# A minibinder against an archaeal PIN domain protein

The target is a ribonuclease PIN domain-containing protein from Candidatus Diapherotrites: MIYILDAAALLNNESFRFEEGDRYYTTSGVLSEWRDVRSRILAQSGIAQGALIITDPCPVSIEITMEKAEQSGTRLGGNDISLIALAAEFHSRREKFIVLTDDYSVQNVLKKIGVEFRGVMHRKIKGHRSFKGQE

The starting binder is a 79-residue miniprotein: SLRDIYRRAYRFVRKMKAEGGSPAFLSMIFWAFDDELEAADLDIEEVADELDGDEDDALDREFRRRFREKIREIKRRRQ

A model of the two together, with the target as the first chain:
Amino acid sequence: MIYILDAAALLNNESFRFEEGDRYYTTSGVLSEWRDVRSRILAQSGIAQGALIITDPCPVSIEITMEKAEQSGTRLGGNDISLIALAAEFHSRREKFIVLTDDYSVQNVLKKIGVEFRGVMHRKIKGHRSFKGQE
Amino acid sequence: SLRDIYRRAYRFVRKMKAEGGSPAFLSMIFWAFDDELEAADLDIEEVADELDGDEDDALDREFRRRFREKIREIKRRRQ
Repeated sequence: MIYILDAAALLNNESFRFEEGDRYYTTSGVLSEWRDVRSRILAQSGIAQGALIITDPCPVSIEITMEKAEQSGTRLGGNDISLIALAAEFHSRREKFIVLTDDYSVQNVLKKIGVEFRGVMHRKIKGHRSFKGQE
Repeated sequence: SLRDIYRRAYRFVRKMKAEGGSPAFLSMIFWAFDDELEAADLDIEEVADELDGDEDDALDREFRRRFREKIREIKRRRQ
């Protein structure tokens, strides 16, 4: 599976690991948000293994995403705009992928595109909920 | 207006050509303007001359084709 990581993917999940057979993408802006020692070491290890790829959207994709955000009246930071633009590029190429984010504003824009996303804190790690989708 | 939406959307088509964009990215333009198109008064005559242009580039032609089709889709839903 392909995942696009928001900053929360590492910051909000101390158990996060790059899984074998999955591929992970994020932007340079998100990478710069990983300033704590644990997140930096994990990200560097992911890059070195070829599991985490840092890629930025092209300038026109950022501009298109900013146009959409202005219409919604939602204030989004530059790193959020770049992440959504990257996801929109993947979506436009009909790539199968999932965005990992806890930010409701990002999630709302992804819903409007039709991009699949999952929460990091809301992956049901708490209690006995599991990857099998127990309620 | 529909003409204003068309001109703003088409500006992105020109930027995509300058950056080496592909028809795959046209979908991004249409999701950016979809809410405005859904809310707009769809008077196709406002953009008739622009849609009937004899352009040249396959990307321009594909954008105009999708723009017409989007308007038809919205009009069908409004019936």

The site is mostly helical. One target helix runs from Pro59 to Gln71 and presents nonpolar Val60 and Ile64 among charged Glu63, Glu67 and Lys68. Beside it lie the target's Ala88, Glu89, Ser92 and Arg93, the loop residue Arg94, and Ile113.

The binder meets this surface with two helices. Helix 1 sets Phe12 against the target's Ile64 and its neighbouring glutamates, and Met16 and Glu19 against Val60, while Arg8 and Lys15 pair with the target's Glu67 and Glu63. Helix 2 brings Met28, Ile29 and Trp31 into nonpolar contact and puts Asp34 and Asp35 next to the target's Lys68.

All structures and outcomes here are computed predictions, and none has been measured. Each variant is made from the working design, the best so far, and compared with it.

## Phe12Tyr + Glu36Lys

Predicted binding after Phe12Tyr + Glu36Lys remains comparable. Tyr12 keeps the ring against the target's Glu63, Ile64 and Glu67 and adds a hydrogen bond to Glu67. On helix 2, Lys36 turns a like-charge approach to Glu67 into a salt bridge but loses the hydrogen bond to the target's Gln71. Exposed polar interactions compete with water, which may be why the net gain is negligible. Neither edit is kept.

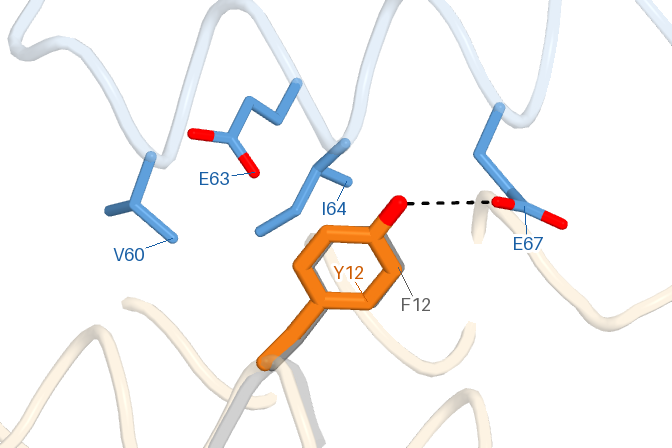
Phe12Tyr beside the target's Glu63, Ile64 and Glu67, with the old side chain in gray, the new one in orange and target residues in blue. Only one of the repeated predictions is pictured each time, with dashes for its possible hydrogen bonds; the description keeps to bonds found in a majority of the models.

## Lys15Leu + Phe33Met

Think of Lys15Leu + Phe33Met as a large downgrade to predicted binding. Lys15 lies along the target's Glu63 and pairs with its carboxylate, whereas uncharged leucine contacts Val60 instead. Met33 still meets the target's Glu67, though without a flat ring. The lost salt bridge is a plausible cause, but the two edits cannot be separated.

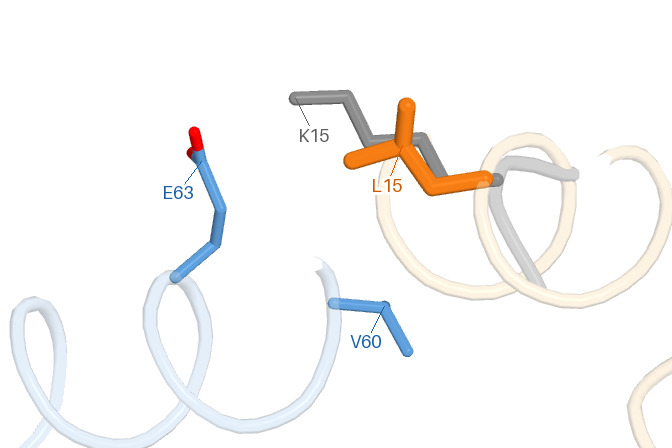
Lys15Leu with the target's Val60 and Glu63.

## Arg8Gln + Lys15Val

With Arg8Gln + Lys15Val introduced, predicted affinity falls sharply. The variant cannot be placed reliably on the target, so its contacts are unknown. The edits remove the helix 1 charges that pair with the target's Glu67 and Glu63, and I suspect those pairs help position the helix.

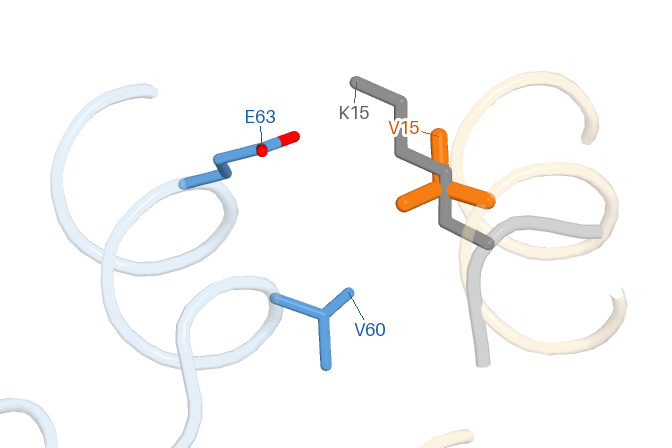
Lys15Val with the target's Val60 and Glu63.

## Asp35Leu + Glu36Gln

If Asp35Leu + Glu36Gln is engineered into the binder, the target is expected to find it a looser partner. Leu35 gives up the salt bridge to the target's Lys68 and leans on Gln71. Gln36 stays against Gln71 and now hydrogen-bonds to the target's Glu67, removing the like-charge approach. That relief apparently does not make up for the lost ion pair.

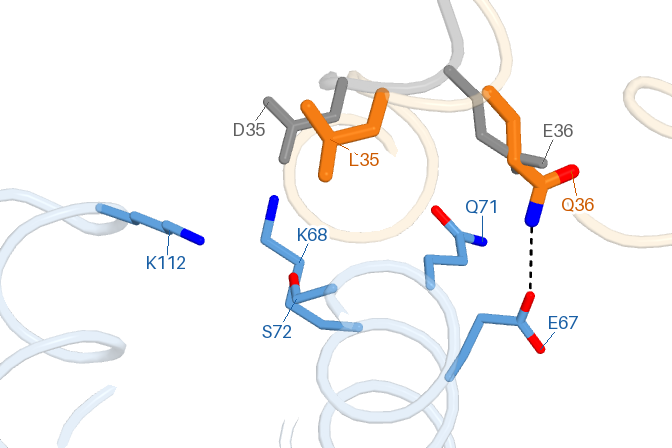
Asp35Leu + Glu36Gln near the target's Glu67, Lys68 and Gln71.

## Asp35Val + Glu36Asp

Following Asp35Val + Glu36Asp, modelled binding is reduced. Val35 only grazes the target's Lys68 and Gln71. The shorter Asp36 keeps the hydrogen bond to Gln71 and no longer crowds the target's Glu67. This variant and the previous one both lose the charge on Asp35, which suggests that its pairing with Lys68 matters.

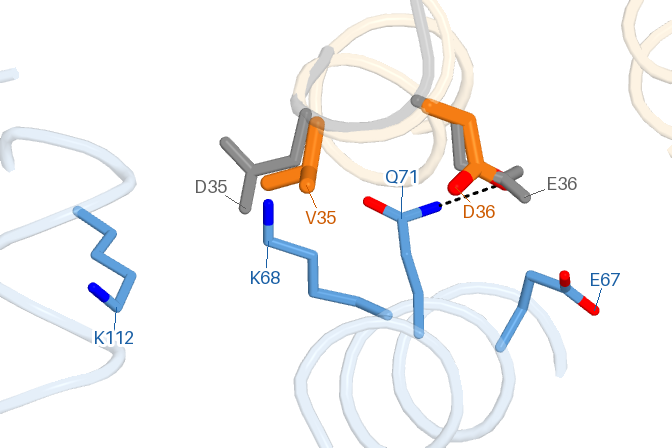
Asp35Val + Glu36Asp near the target's Glu67, Lys68 and Gln71.

## Ile29Val + Glu36Lys

The binder bearing Ile29Val + Glu36Lys performs like the working design in the predictions. Valine is a carbon short of isoleucine and makes only faint contact with the target's Ile64. Lys36 again pairs with the target's Glu67, and again there is no overall benefit. Both positions may be tolerant, or small effects may cancel. The starting sequence remains the working design.

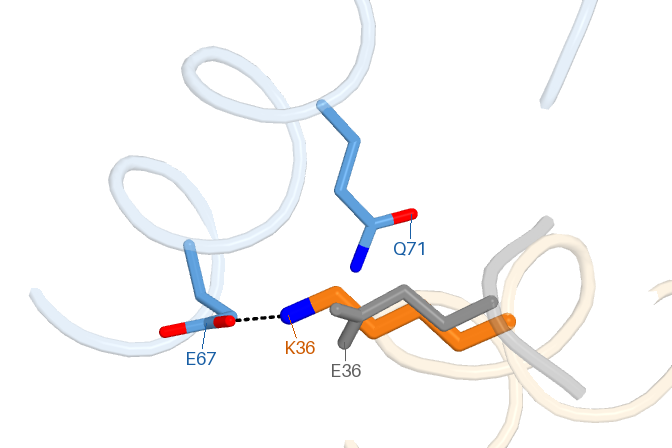
Glu36Lys with the target's Glu67 and Gln71.

## Ala24Glu + Ser27Glu

Computed binding after Ala24Glu + Ser27Glu improves. These helix 2 positions contribute little in the starting design: Ala24 brushes the target's Ser92, and Ser27 has no consistent partner. Now Glu24 lies against the target's Arg93, and Glu27 forms a salt bridge with Arg94. Long acidic side chains suit this basic edge and seem to extend the interface, though neither edit is tested alone. Both enter the working design.

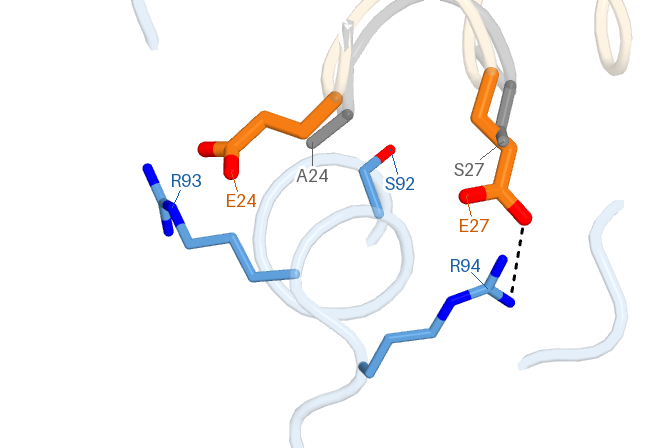
Ala24Glu + Ser27Glu facing the target's Ser92, Arg93 and Arg94.

## Glu19Lys + Glu24Asp

Glu19Lys + Glu24Asp amounts to a downgrade in predicted binding. Glu19 rests on the target's Pro59 and Val60 and hydrogen-bonds to the Val60 backbone. A carboxylate suits the free amide groups at the start of a helix; lysine cannot accept that bond and keeps only the contact with Val60. Meanwhile the shorter Asp24 scarcely reaches the target's Ser92 and Arg93. Either loss could contribute.

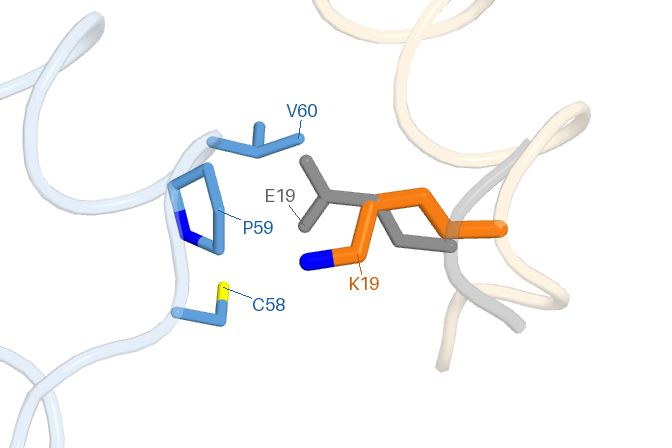
Glu19Lys with the target's Cys58, Pro59 and Val60.

## Glu19Ala + Ala32Gly

With Glu19Ala + Ala32Gly in place, computed affinity drops steeply. Ala19 has no lasting hold on the target's Pro59 or Val60. Gly32 retains the backbone hydrogen bond to the target's Gln71, but glycine tends to destabilize helices. Elsewhere, the binder's Lys15 no longer packs against Glu63, and its Ile29 leaves Ile64, suggesting a wider loosening of the fit.

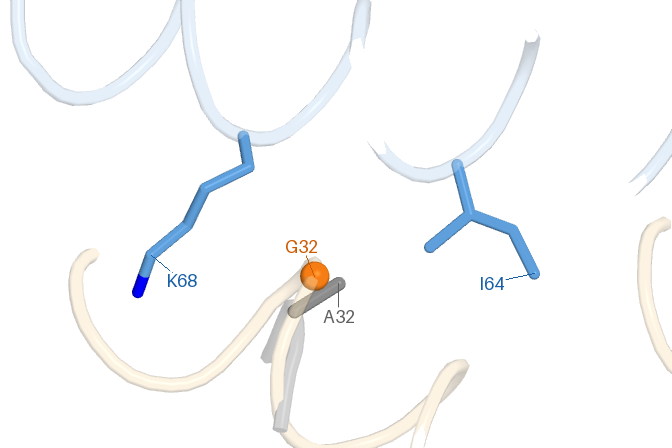
Ala32Gly near the target's Ile64 and Lys68.

## Phe12Met + Asp35Met

Give the binder Phe12Met + Asp35Met, and the target is predicted to find it a far looser partner. No trustworthy bound arrangement emerges. The edits remove the ring that covers the target's Glu63, Ile64 and Glu67, along with a salt bridge to Lys68. Flexible, neutral methionine presumably replaces neither well.

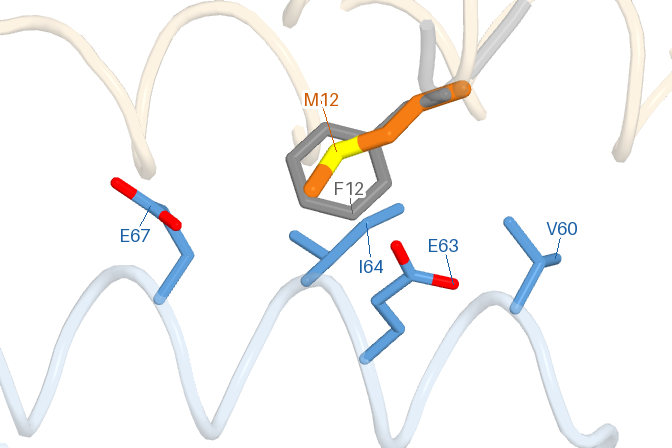
Phe12Met with the target's Val60, Glu63, Ile64 and Glu67.

## Lys15Arg + Met28Gln

Following Lys15Arg + Met28Gln, predicted binding is weakened. Arg15 keeps the salt bridge to the target's Glu63 and the Val60 contact that Lys15 makes in the working design, but stops packing along Glu63. Met28 nestles among the target's Ser61, Ile64, Ala88 and Glu89; glutamine hydrogen-bonds to Ser61 and leaves Glu89. A polar amide may be uncomfortable against Ile64 and Ala88. The binder's Glu19 also loses Pro59 and its backbone bond, and Ile29 comes away from the target's Ile64.

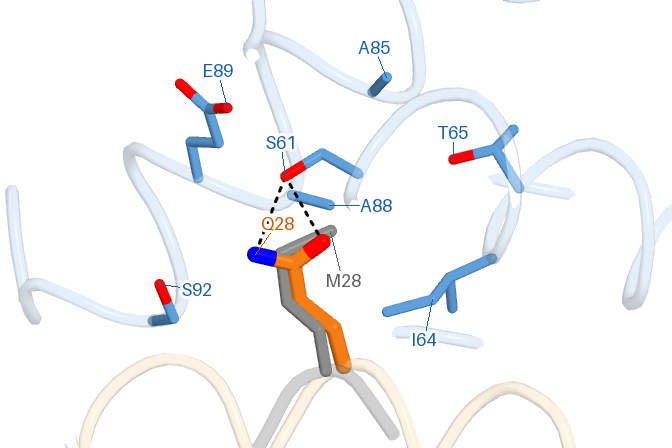
Met28Gln among the target's Ser61, Ile64, Ala88 and Glu89.

## Phe12Leu + Met28Leu

The binder bearing Phe12Leu + Met28Leu underperforms the working design in the modelling. Leu12 reaches the target's Ile64 but neither flanking glutamate. Branched Leu28 keeps Ile64 and Ala88, trading the target's Ser61 and Glu89 for Ser92. The binder's Glu24 and Phe25 pick up contacts, while its Met16 loses Val60. Both replacements are hydrophobic, so shape probably matters as well as greasiness.

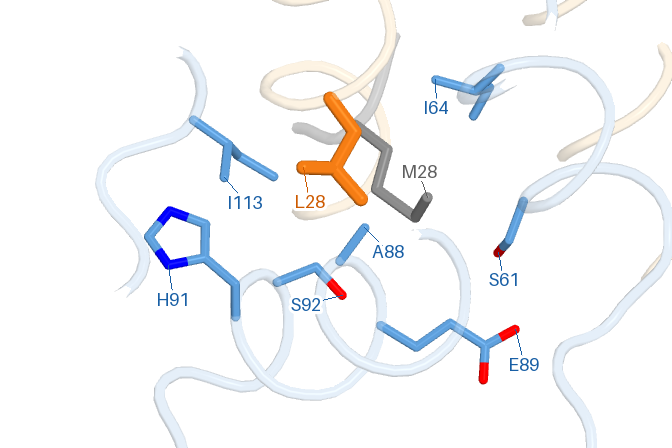
Met28Leu among the target's Ser61, Ile64, Ala88, Glu89 and Ser92.

## Met16Tyr + Met28Ser

Modelled binding after Met16Tyr + Met28Ser deteriorates severely. Tyr16 still sits on the target's Val60, but Ser28 is too small to fill methionine's place and only skims Ile64. The binder's Glu19 also lets go of Pro59 and Val60 entirely. The vacated space is a likely cause, although the bulky tyrosine a turn from Glu19 may contribute.

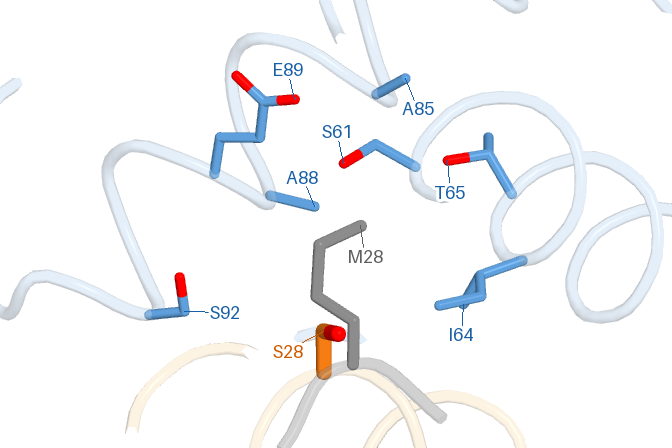
Met28Ser among the target's Ser61, Ile64, Ala88 and Glu89.

## Trp31Phe + Phe33Tyr

Think of Trp31Phe + Phe33Tyr as a major step down in predicted binding. Phe31 preserves tryptophan's contact with the target's Ile113 and its backbone hydrogen bond to Lys68. Tyr33 stays on the target's Glu67, adds a hydrogen bond to it and reaches Gln71. Farther away, the binder's Glu19 loses Pro59 and its Ile29 loses Ile64. These modest contact changes do not explain so large a drop.

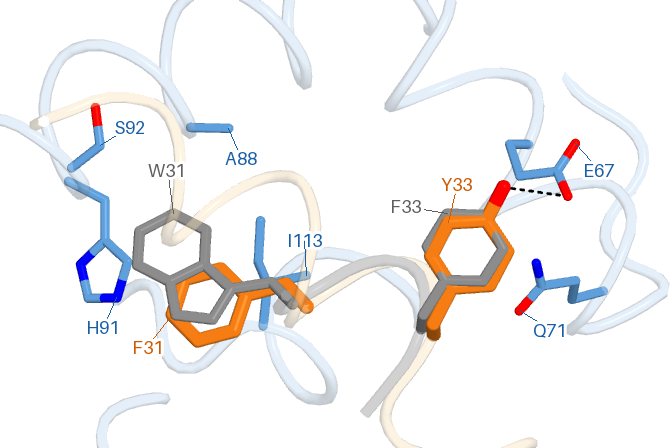
Trp31Phe + Phe33Tyr with the target's Glu67, Gln71 and Ile113.

## Glu24His + Ala32Met

With Glu24His + Ala32Met introduced, expected affinity falls a long way. His24 touches the target's Ser92 and Arg93 but brings no negative charge. Met32 keeps the backbone bond to the target's Gln71 and pushes onto Ile64 and Glu67. The binder's Phe25 and Glu27 gain contacts, yet Arg8 and Phe12 lose the target's Glu67, and Lys15 loses Val60. The larger side chain at 32 may be displacing helix 1.

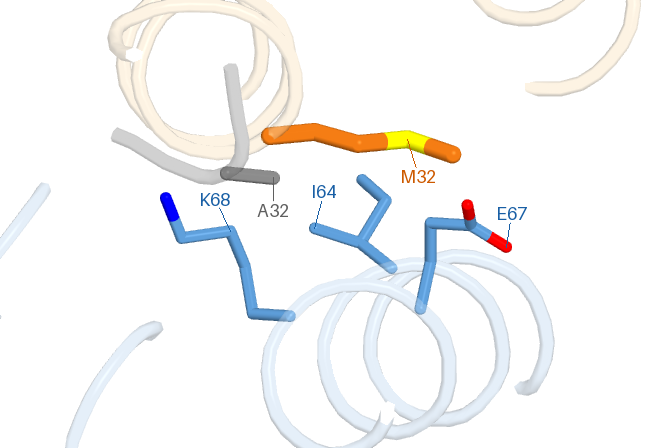
Ala32Met with the target's Ile64, Glu67 and Lys68.

## Lys15Met + Met28His

If Lys15Met + Met28His is built in, the target should, by prediction, find the binder a much looser partner. Met15 reproduces lysine's packing on the target's Val60 and Glu63 without the salt bridge. His28 keeps the target's Ser61, Ile64 and Ala88, loses Glu89 and hydrogen-bonds to Thr65, while the binder's Glu24 gains Ser92. The new contacts seem a poor exchange for an ion pair and a pliable nonpolar chain.

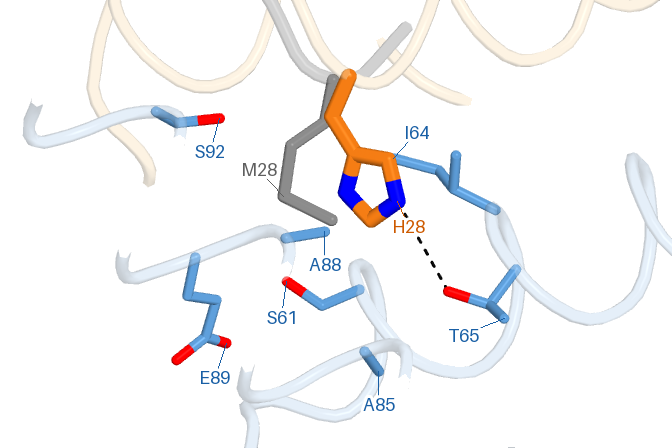
Met28His among the target's Ser61, Ile64, Thr65, Ala88 and Glu89.

## Tyr6Phe + Phe25Met

Following Tyr6Phe + Phe25Met, predicted binding is enhanced. Position 6, on helix 1, has no persistent target contact with either ring. Phe25 lies against the target's Glu89 and Ser92, whereas Met25 makes only light contact with those and with Cys58 and Ser61. The contacts do not account for the gain; easier seating of helix 2 or better packing within the binder is possible. Both edits join the working design.

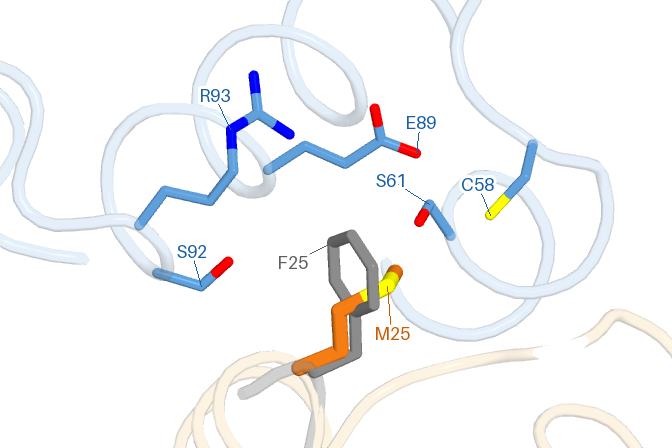
Phe25Met near the target's Cys58, Ser61, Glu89 and Ser92.

## Lys15Gln + Phe33Ser

The binder bearing Lys15Gln + Phe33Ser is predicted to fall far short of the working design. Gln15 stays on the target's Val60 but offers Glu63 a neutral hydrogen bond in place of a salt bridge. Ser33 loses the ring's contact with the target's Glu67 and finds no other. Both losses plausibly count, and neither edit is kept.

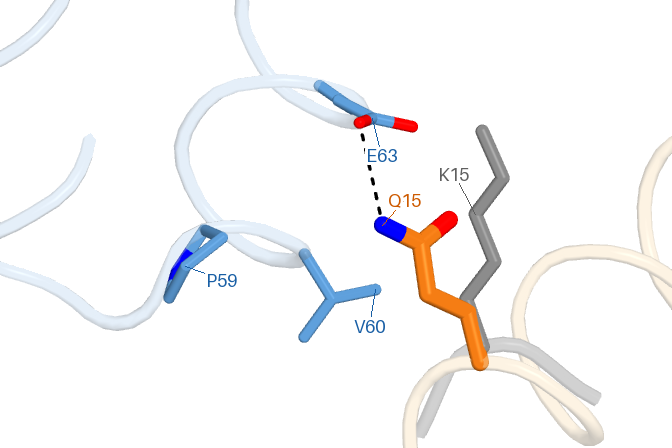
Lys15Gln with the target's Pro59, Val60 and Glu63.

## The final design

The best design carries Tyr6Phe + Ala24Glu + Phe25Met + Ser27Glu. It is predicted to bind better than the start, with a confidently modelled interface.

Its sequence is: SLRDIFRRAYRFVRKMKAEGGSPEMLEMIFWAFDDELEAADLDIEEVADELDGDEDDALDREFRRRFREKIREIKRRRQ

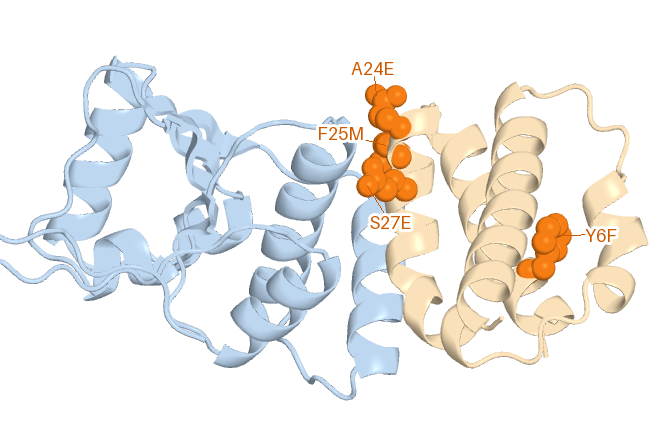
The final complex, with the target in pale blue, the binder in pale orange and the side chains that differ from the start as orange spheres.

## What this target wants

Because every variant changes two residues, the preferences at single positions are inferences. The predictions favor close nonpolar packing around the target's Ile64: an aromatic ring at binder position 12 and methionine at 28, with Met16 on Val60. They favor retaining Trp31, Phe33 and a small, helix-forming Ala32, since variants with glycine or methionine at 32 both fare badly.

Around that core, they favor matched charges: the binder's Arg8 and Lys15 against the target's Glu67 and Glu63, and Asp34 and Asp35 against Lys68. Every variant that replaces Lys15 or Asp35 is predicted to bind less well. Glu19 suits the backbone at the start of the target's helix, and glutamates at 24 and 27 suit the edge bearing Arg93 and Arg94, with the Glu27 salt bridge persisting in the final model. Phe6 and Met25 are favored as a pair for unclear reasons, while Tyr12, Val29 and Lys36 appear tolerated.

The predictions argue against trading salt bridges for hydrophobic contacts, putting polar or branched side chains at 28, and assuming that an extra hydrogen bond means tighter binding.